Mutating a nanobody against a RelE/ParE family toxin

The target is a type II toxin-antitoxin system RelE/ParE family toxin from Bacteroidia: MKNTCKVIWSFEAVDNLDAIINWLEKNWSEKEIKKFLLKLKNQIKIIQNQPLSFPKSQFIAARKSVLSKHLTIYYNYKEESIYILSIFDSRQALQKLIK

The starting binder is a 122-residue nanobody, numbered sequentially along its chain: QVQLQESGGGSVQPGGSLTLSCAASGYTSSILASGWFRQAPGKENEGVAAIKTSDGSTTYADSVKGRFTISRDNAKDTVYLRMNSLKPEDTAIYYCASSEFPSSSKVGMDYWGQGTQVTVSS

The predicted pose of the binder on its target:
């Protein structure tokens, strides 16, 4: 059995994921949404295996792992756990400002 | 790998009550959200209620708010849907679902049960 780091989601990260999925459901097919979720799962697995390999952010106390052109996972690693702090969507943030 | 088994379905008169159970087995520590979905004849599958493992927060469809309650027994890996004030419109096959993400969205559900029938008839 593999000793993988525990993954803990902040309230902000949960809200971010919900917002992304809601937007995808309005704009994309179910197949495309499932592809996104698989990509996210795989990226979290990479973080779990090599939590210190991703660069630190200049602006907040977190490491960042790019998921796609517009999505970045911000996380911390402490006490052998991965804390998903946020999933930043640069297009989502712009969309909120325009609305 | 997670298996889900629903129980507690049946027939009841309008105004009656039923409680559905969803027992999870297998690698249940991976579950971060659970929910109930339903499909009436000729209609699309719709979300009814969901609960997140992280903080116990719940969400409900507008059509069931105040009548249905979702809860979870962590010790038994079991999720419940208490249904009160049942209406003929609640007649459907009810499915339990769970996710390895903290998301209540139907498309995000990784595991599904076989379904249990609820019939509300006058």
């Amino acid at each position: 059995m593999k000793n993988t780091c525990k993954v803990i989601w902040s309230f902000e990260a949960v809200d971010n994921l919900d917002a992304i999925i809601n937007w995808l459901e309005k704009n994309w097919s179910e197949k495309e949404i499932k592809k996104f979720l698989l990509k996210l799962k795989n990226q979290i697995k990479i973080i779990q295996n090599q939590p210190l390999s991703f660069p630190k952010s200049q602006f907040i106390a977190a490491r960042k792992s790019v998921l796609s052109k517009h999505l970045t996972i911000y996380y911390n690693y402490k006490e052998e756990s991965i804390y998903i702090l946020s999933i930043f969507d640069s297009r989502q943030a712009l969309q909120k400002l325009i609305k | 790998q997670v298996q889900l088994q629903e129980s507690g379905g049946g027939s009841v008169q309008p105004g009656g009550s039923l409680t559905l159970s969803c027992a999870a087995s297998g690698y249940t520590s991976s579950i971060l959200a659970s929910g109930w979905f339903r499909q009436a004849p000729g209609k699309e599958n719709e979300g009814v209620a969901a609960i997140k493992t992280s903080d116990g927060s719940t969400t409900y469809a507008d059509s069931v708010k105040g009548r249905f309650t979702i809860s979870r027994d962590n010790a038994k890996d079991t999720v419940y849907l208490r249904m009160n004030s049942l209406k003929p419109e609640d007649t459907a096959i009810y499915y339990c679902a769970s996710s390895e993400f903290p998301s209540s969205s139907k498309v995000g559900m990784d595991y599904w049960g076989q379904g249990t029938q609820v019939t509300v008839s006058s």

The site is mostly helical. The target presents a hydrophobic surface of W9, on a strand, and the helical residues V14, L17, I33, L37 and L40, with charges at D18, E25, E30, K34, K41 and K45. The nanobody meets it chiefly through CDR3, while CDR2 reaches target F11, V14 and D18. All structures and binding outcomes here are computed predictions, and none has been measured. Each design is made from the best so far, which I call the template.

Swap in L32->D and G108->W, and the nanobody ends up a far weaker predicted binder. In the template, L32 in CDR1 only grazes target W9, and G108 in CDR3 grazes target L37. The mutant cannot be placed reliably. A charge beside an aromatic ring could be costly, as could a bulky ring in place of glycine, but the two effects cannot be separated.

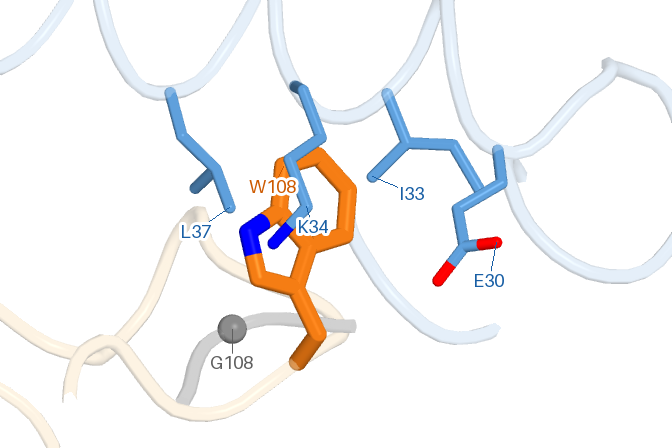
G108->W laid onto the template's pose near target E30, I33, K34 and L37, with the old side chain gray, the new one orange and target residues blue. The close-ups each come from a single predicted structure, whose polar contacts are dashed; only those that persist from model to model count as bonds in the text.

If F101->I and V107->G go ahead, the template is predicted to remain much the better binder. Its F101 lies against target W9, L17, L37, L40 and K41, and its V107 against target E30, I33 and K34. Both mutations remove nonpolar surface from CDR3, and no dependable binding mode emerges.

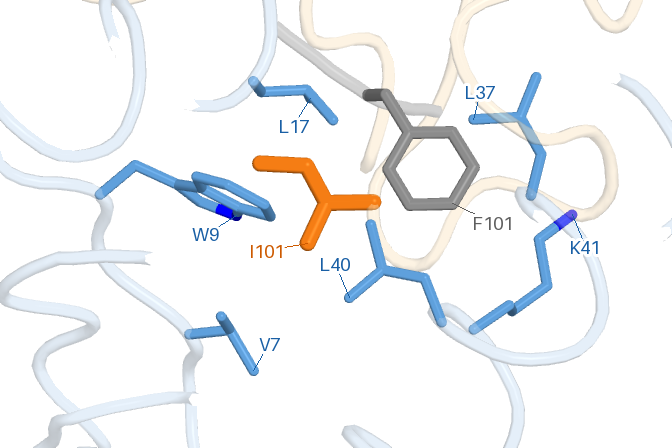
F101->I overlaid on the template's pose, among target W9, L17, L37, L40 and K41.

The verdict on F101->I alone is greatly improved predicted binding, and this becomes the template. Isoleucine gives up target L37 but keeps the ring's other partners. Binder E100 loses its salt bridge to target K41, while binder G108 gains a backbone hydrogen bond to that lysine and binder D110 settles against it. Perhaps the smaller side chain lets the loop seat better. The result also points to V107->G as the damaging half of the previous design.

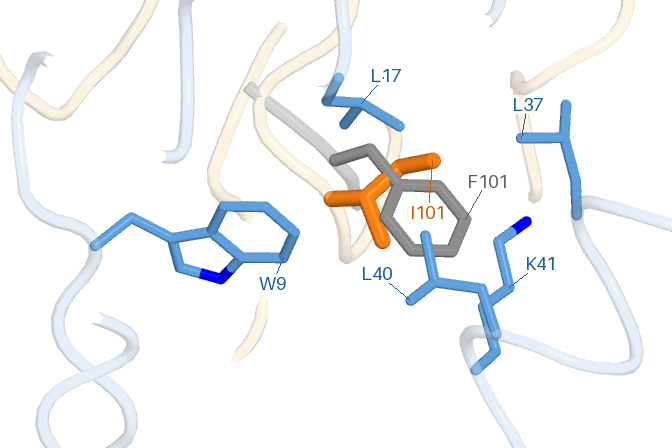
F101->I with target W9, L17, L37, L40 and K41.

For K52->Y with P102->L, the predicted binding outlook is strongly negative. Binder K52 rests on target V14 and pairs with D18, while binder P102 fits against target W9, V14 and L17. Tyrosine cannot form that salt bridge, and leucine lacks proline's backbone constraint. Either could matter, since the mutant's position is too uncertain to inspect.

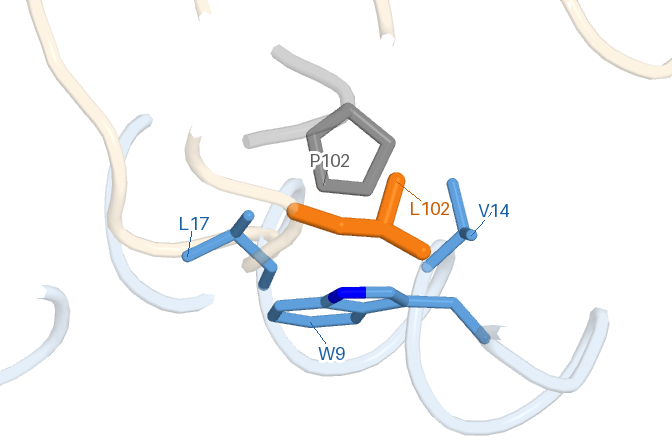
P102->L superimposed on the template's pose, beside target W9, V14 and L17.

Put in I101->V and P102->K, and modelled binding is far weaker, with no convincing complex. Valine shortens the side chain that reaches target W9, L17, L40 and K41, and lysine brings a charge to the proline's hydrophobic patch. I suspect the charge, though the pair does not isolate it.

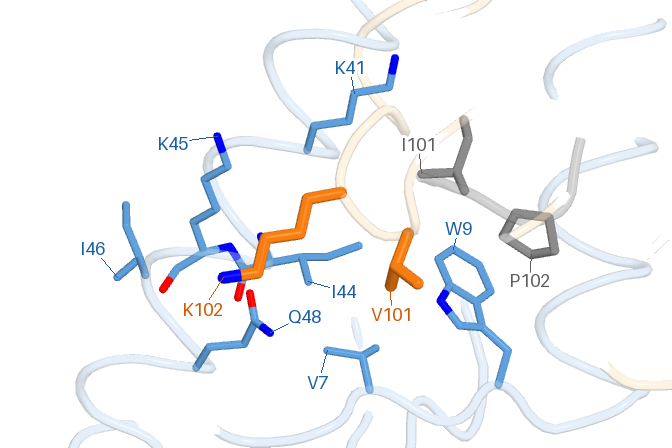
I101->V and P102->K laid onto the template's pose, with target residues including W9, K41, I44 and K45.

If I101->L goes ahead, the template is roughly matched in predicted binding, so isoleucine stays. Leucine keeps target W9, L40 and K41 and trades L17 for L37. This patch seems to accept either shape of an aliphatic side chain of this size.

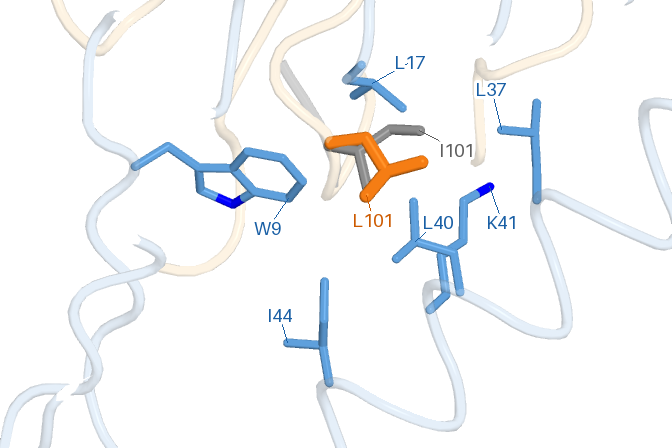
I101->L among target W9, L17, L37, L40, K41 and I44.

The computed verdict on K52->L with D55->G is sharply reduced binding. In CDR2, leucine gives up the charge that pairs with target D18, and glycine removes the side chain lying on target F11. The nanobody finds no settled position. Both designs that replace K52 fare badly, which suggests the salt bridge matters, but each carries a second mutation.

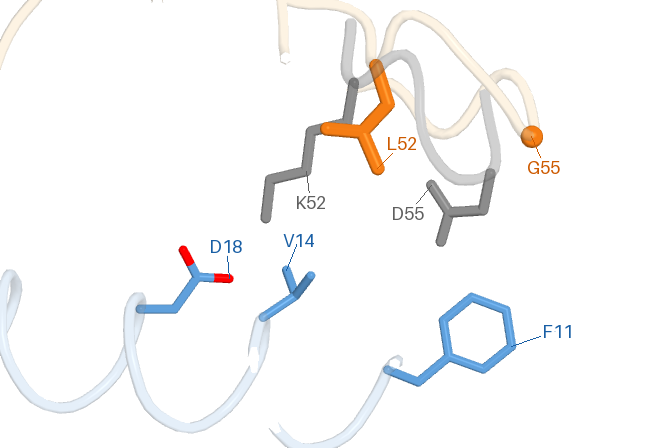
K52->L and D55->G overlaid on the template's pose, facing target F11, V14 and D18.

With S105->D and G108->N, the outlook is for much poorer predicted binding. The template's S105 just brushes target I21 and E25, and its G108 backbone hydrogen bonds to target K41. The new contacts cannot be trusted, but aspartate might be repelled by target E25, and asparagine might crowd the backbone's approach.

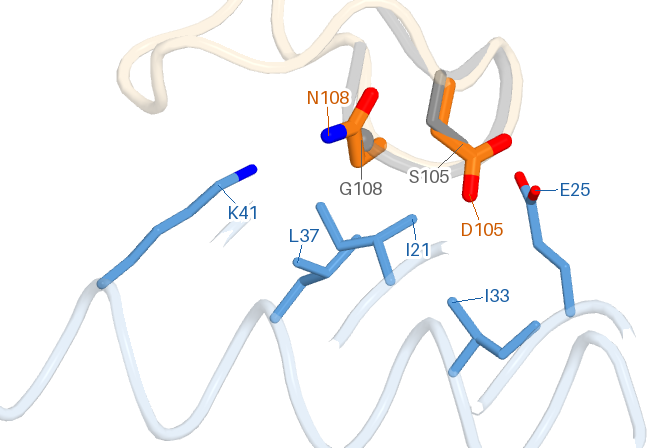
S105->D and G108->N with target I21, E25, I33, L37 and K41.

Introduce Y27->G and L32->T in CDR1, and the nanobody is expected to bind far more weakly. The original residues only skim target T4 and W9, respectively, yet the mutant has no well-defined placement. Such light contacts do not explain the loss; these side chains may help hold the nanobody's own loops in shape.

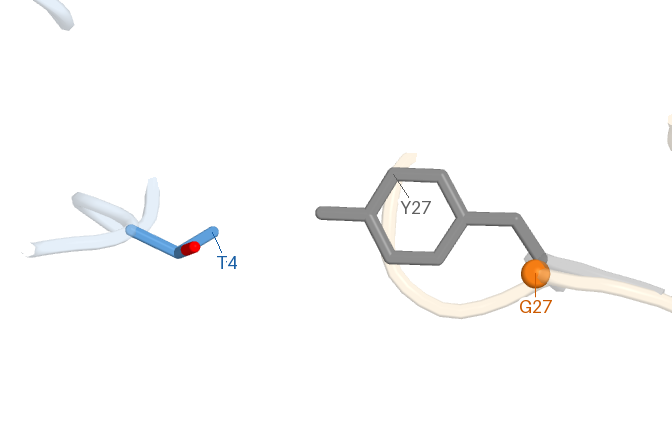
Y27->G laid onto the template's pose, near target T4.

If V107->D is made, the template remains by far the better predicted binder. Valine sits against target E30 and I33, so aspartate would put a carboxylate beside both another acid and a hydrophobic side chain. That mismatch plausibly explains why no credible complex forms.

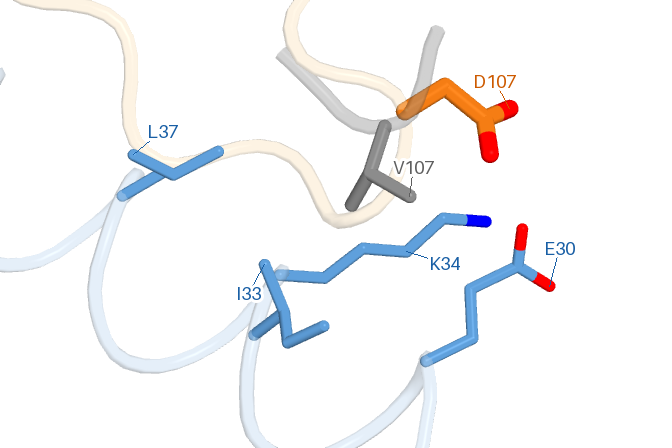
V107->D superimposed on the template's pose, with target E30, I33, K34 and L37.

The verdict on L32->I by itself is a large drop in predicted binding. Leucine hardly reaches target W9, and isoleucine merely moves a branch, yet the nanobody's orientation becomes uncertain. The contacts offer no explanation.

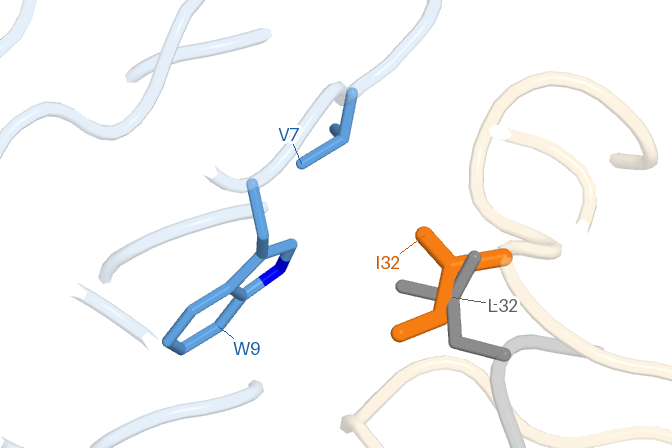
L32->I beside target V7 and W9.

For K106->R with V107->L, the predicted outlook is positive, and both enter the template. Where lysine only brushes target E30, arginine forms a salt bridge with it. Leucine keeps valine's contacts with target E30 and I33 and extends to K34, presumably using the aliphatic stems of the charged residues. This design alone cannot apportion the gain.

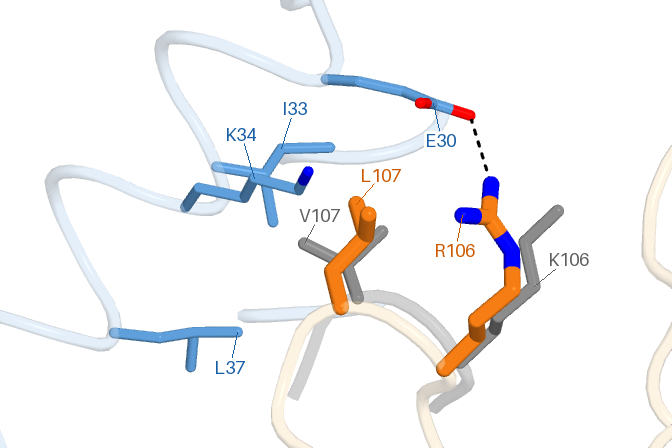
K106->R and V107->L against target E30, I33, K34 and L37.

Swap in L32->I and S103->T, and predicted binding ends up much like the template's, so neither is kept. Before and after, binder position 32 grazes target V7 and W9, and position 103 grazes target L17 and I21. The earlier penalty for L32->I evidently depends on context, although I cannot tell whether the newer template or the threonine offsets it.

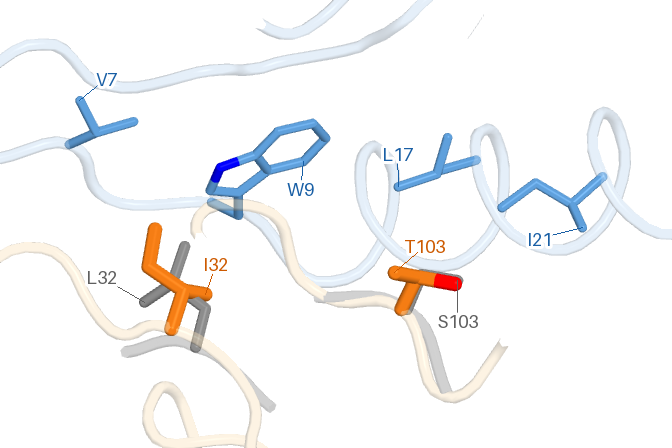
L32->I and S103->T with target V7, W9, L17 and I21.

If L32->W and L107->E go ahead, the template is still the better binder in the prediction. Tryptophan gains contact along target V7, I8 and W9 and hydrogen bonds to the V7 backbone. Glutamate still lies against target E30, I33 and K34, but brings its negative charge close to E30, and binder I101 loses target L40. Repulsion would agree with V107->D, and may outweigh whatever the tryptophan adds.

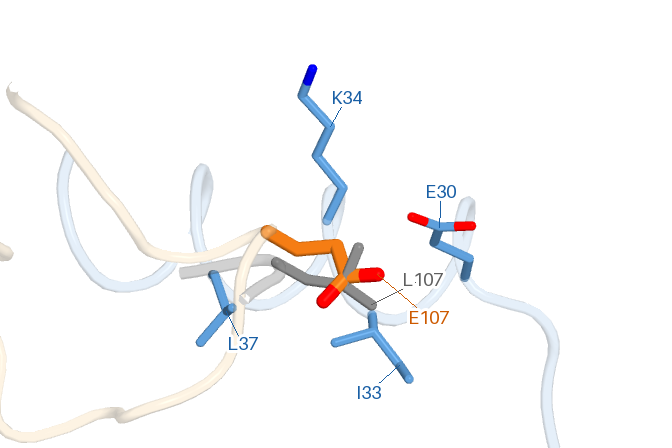
L107->E beside target E30, I33, K34 and L37.

The modelled verdict on L32->I with M109->Q is greatly reduced binding. The template's L32 is at the fringe of target V7 and W9, and its M109 at the fringe of target K41. The mutant has no reliable arrangement on the target. Methionine may support CDR3 from within, but the mixed behavior of L32->I leaves the cause open.

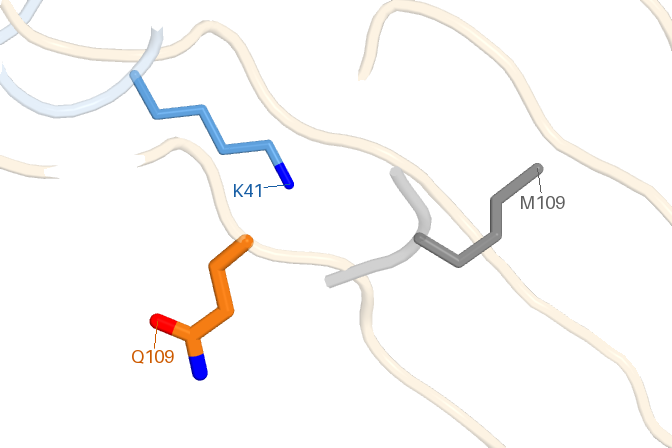
M109->Q overlaid on the template's pose, near target K41.

For S54->Q with G108->A, the predicted outlook is favorable, and both are carried forward. Serine has no consistent partner, whereas glutamine lies against target W9 and hydrogen bonds to its backbone. Alanine preserves the backbone hydrogen bond to target K41 and may stiffen the loop. Elsewhere, binder S105 gains a hydrogen bond to target E25, and binder I101 loses target L40. Glutamine's reach is an appealing explanation, but either mutation could contribute.

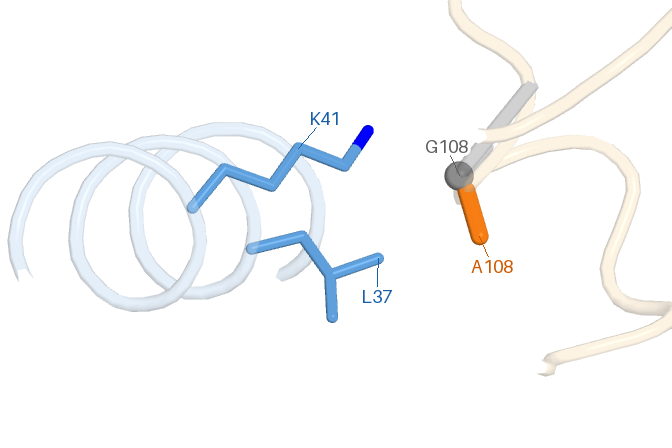
G108->A with target L37 and K41.

Make the reversion R106->K, and the nanobody is predicted to bind about as well as the template, which keeps arginine. Lysine makes no persistent contact, losing the salt bridge to target E30 but also avoiding arginine's close approach to the positive target K34. These effects may cancel, which hints that V107->L supplies more of the earlier gain.

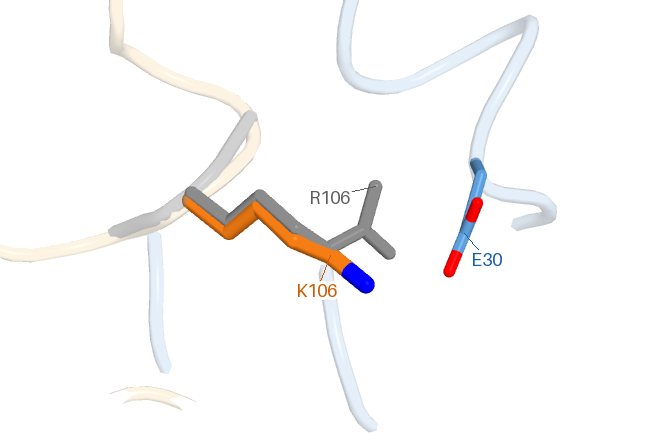
R106->K near target E30.

If Q54->G and L107->V go ahead, the template is expected to remain the stronger binder. Glycine loses both the hydrogen bond and the side-chain contact with target W9. Valine keeps target E30 and I33 but exchanges K34 for L37. Longer side chains seem useful here, though the loss cannot be assigned to one position.

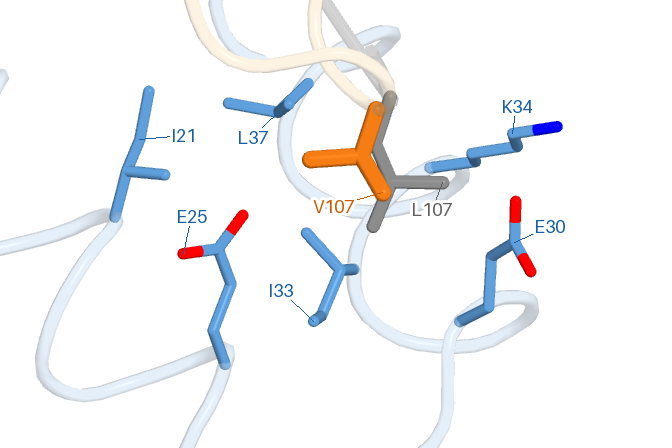
L107->V with target I21, E25, E30, I33, K34 and L37.

The best design carries S54->Q, F101->I, K106->R, V107->L and G108->A. Its interface is confidently modelled, and it is predicted to bind far better than the starting nanobody.

Its sequence is: QVQLQESGGGSVQPGGSLTLSCAASGYTSSILASGWFRQAPGKENEGVAAIKTQDGSTTYADSVKGRFTISRDNAKDTVYLRMNSLKPEDTAIYYCASSEIPSSSRLAMDYWGQGTQVTVSS

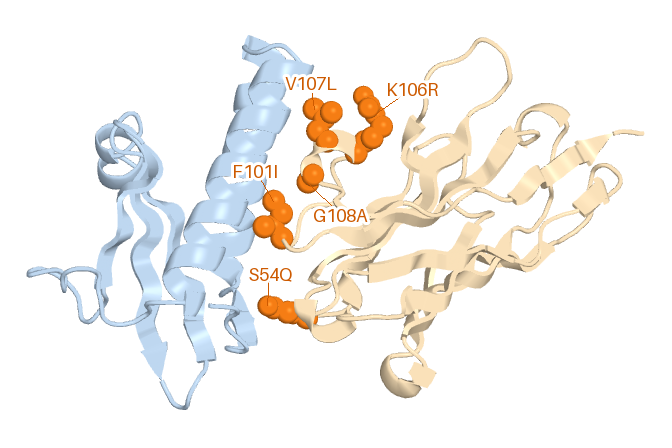
The whole final complex, with the target pale blue, the binder pale orange and side chains that differ from the start as orange spheres.

The predictions favor a binder that covers this target's hydrophobic surface with medium-sized aliphatic side chains from CDR3. The clearest evidence is at binder position 101, where isoleucine does much better than phenylalanine against target W9, L17 and K41, and leucine is about as good. Binder position 107 needs a hydrophobic side chain, probably best leucine, against target E30, I33 and K34. Binder P102 covers target W9, V14 and L17, and its replacements, tried only in pairs, fare badly.

Around that core, the favored design makes polar contacts: binder K52 with target D18, Q54 with the target W9 backbone, S105 with target E25, E100 with target K45, and both D110 and the A108 backbone with target K41. Binder D55 rests on target F11, and binder position 106 takes arginine or lysine about equally. The predictions argue against glycine or an acid at binder position 107 and, less certainly, against an acid at 105 or side chains larger than alanine at 108. They also advise care with lightly contacting binder residues such as Y27, L32 and M109, which may matter more than their contacts suggest.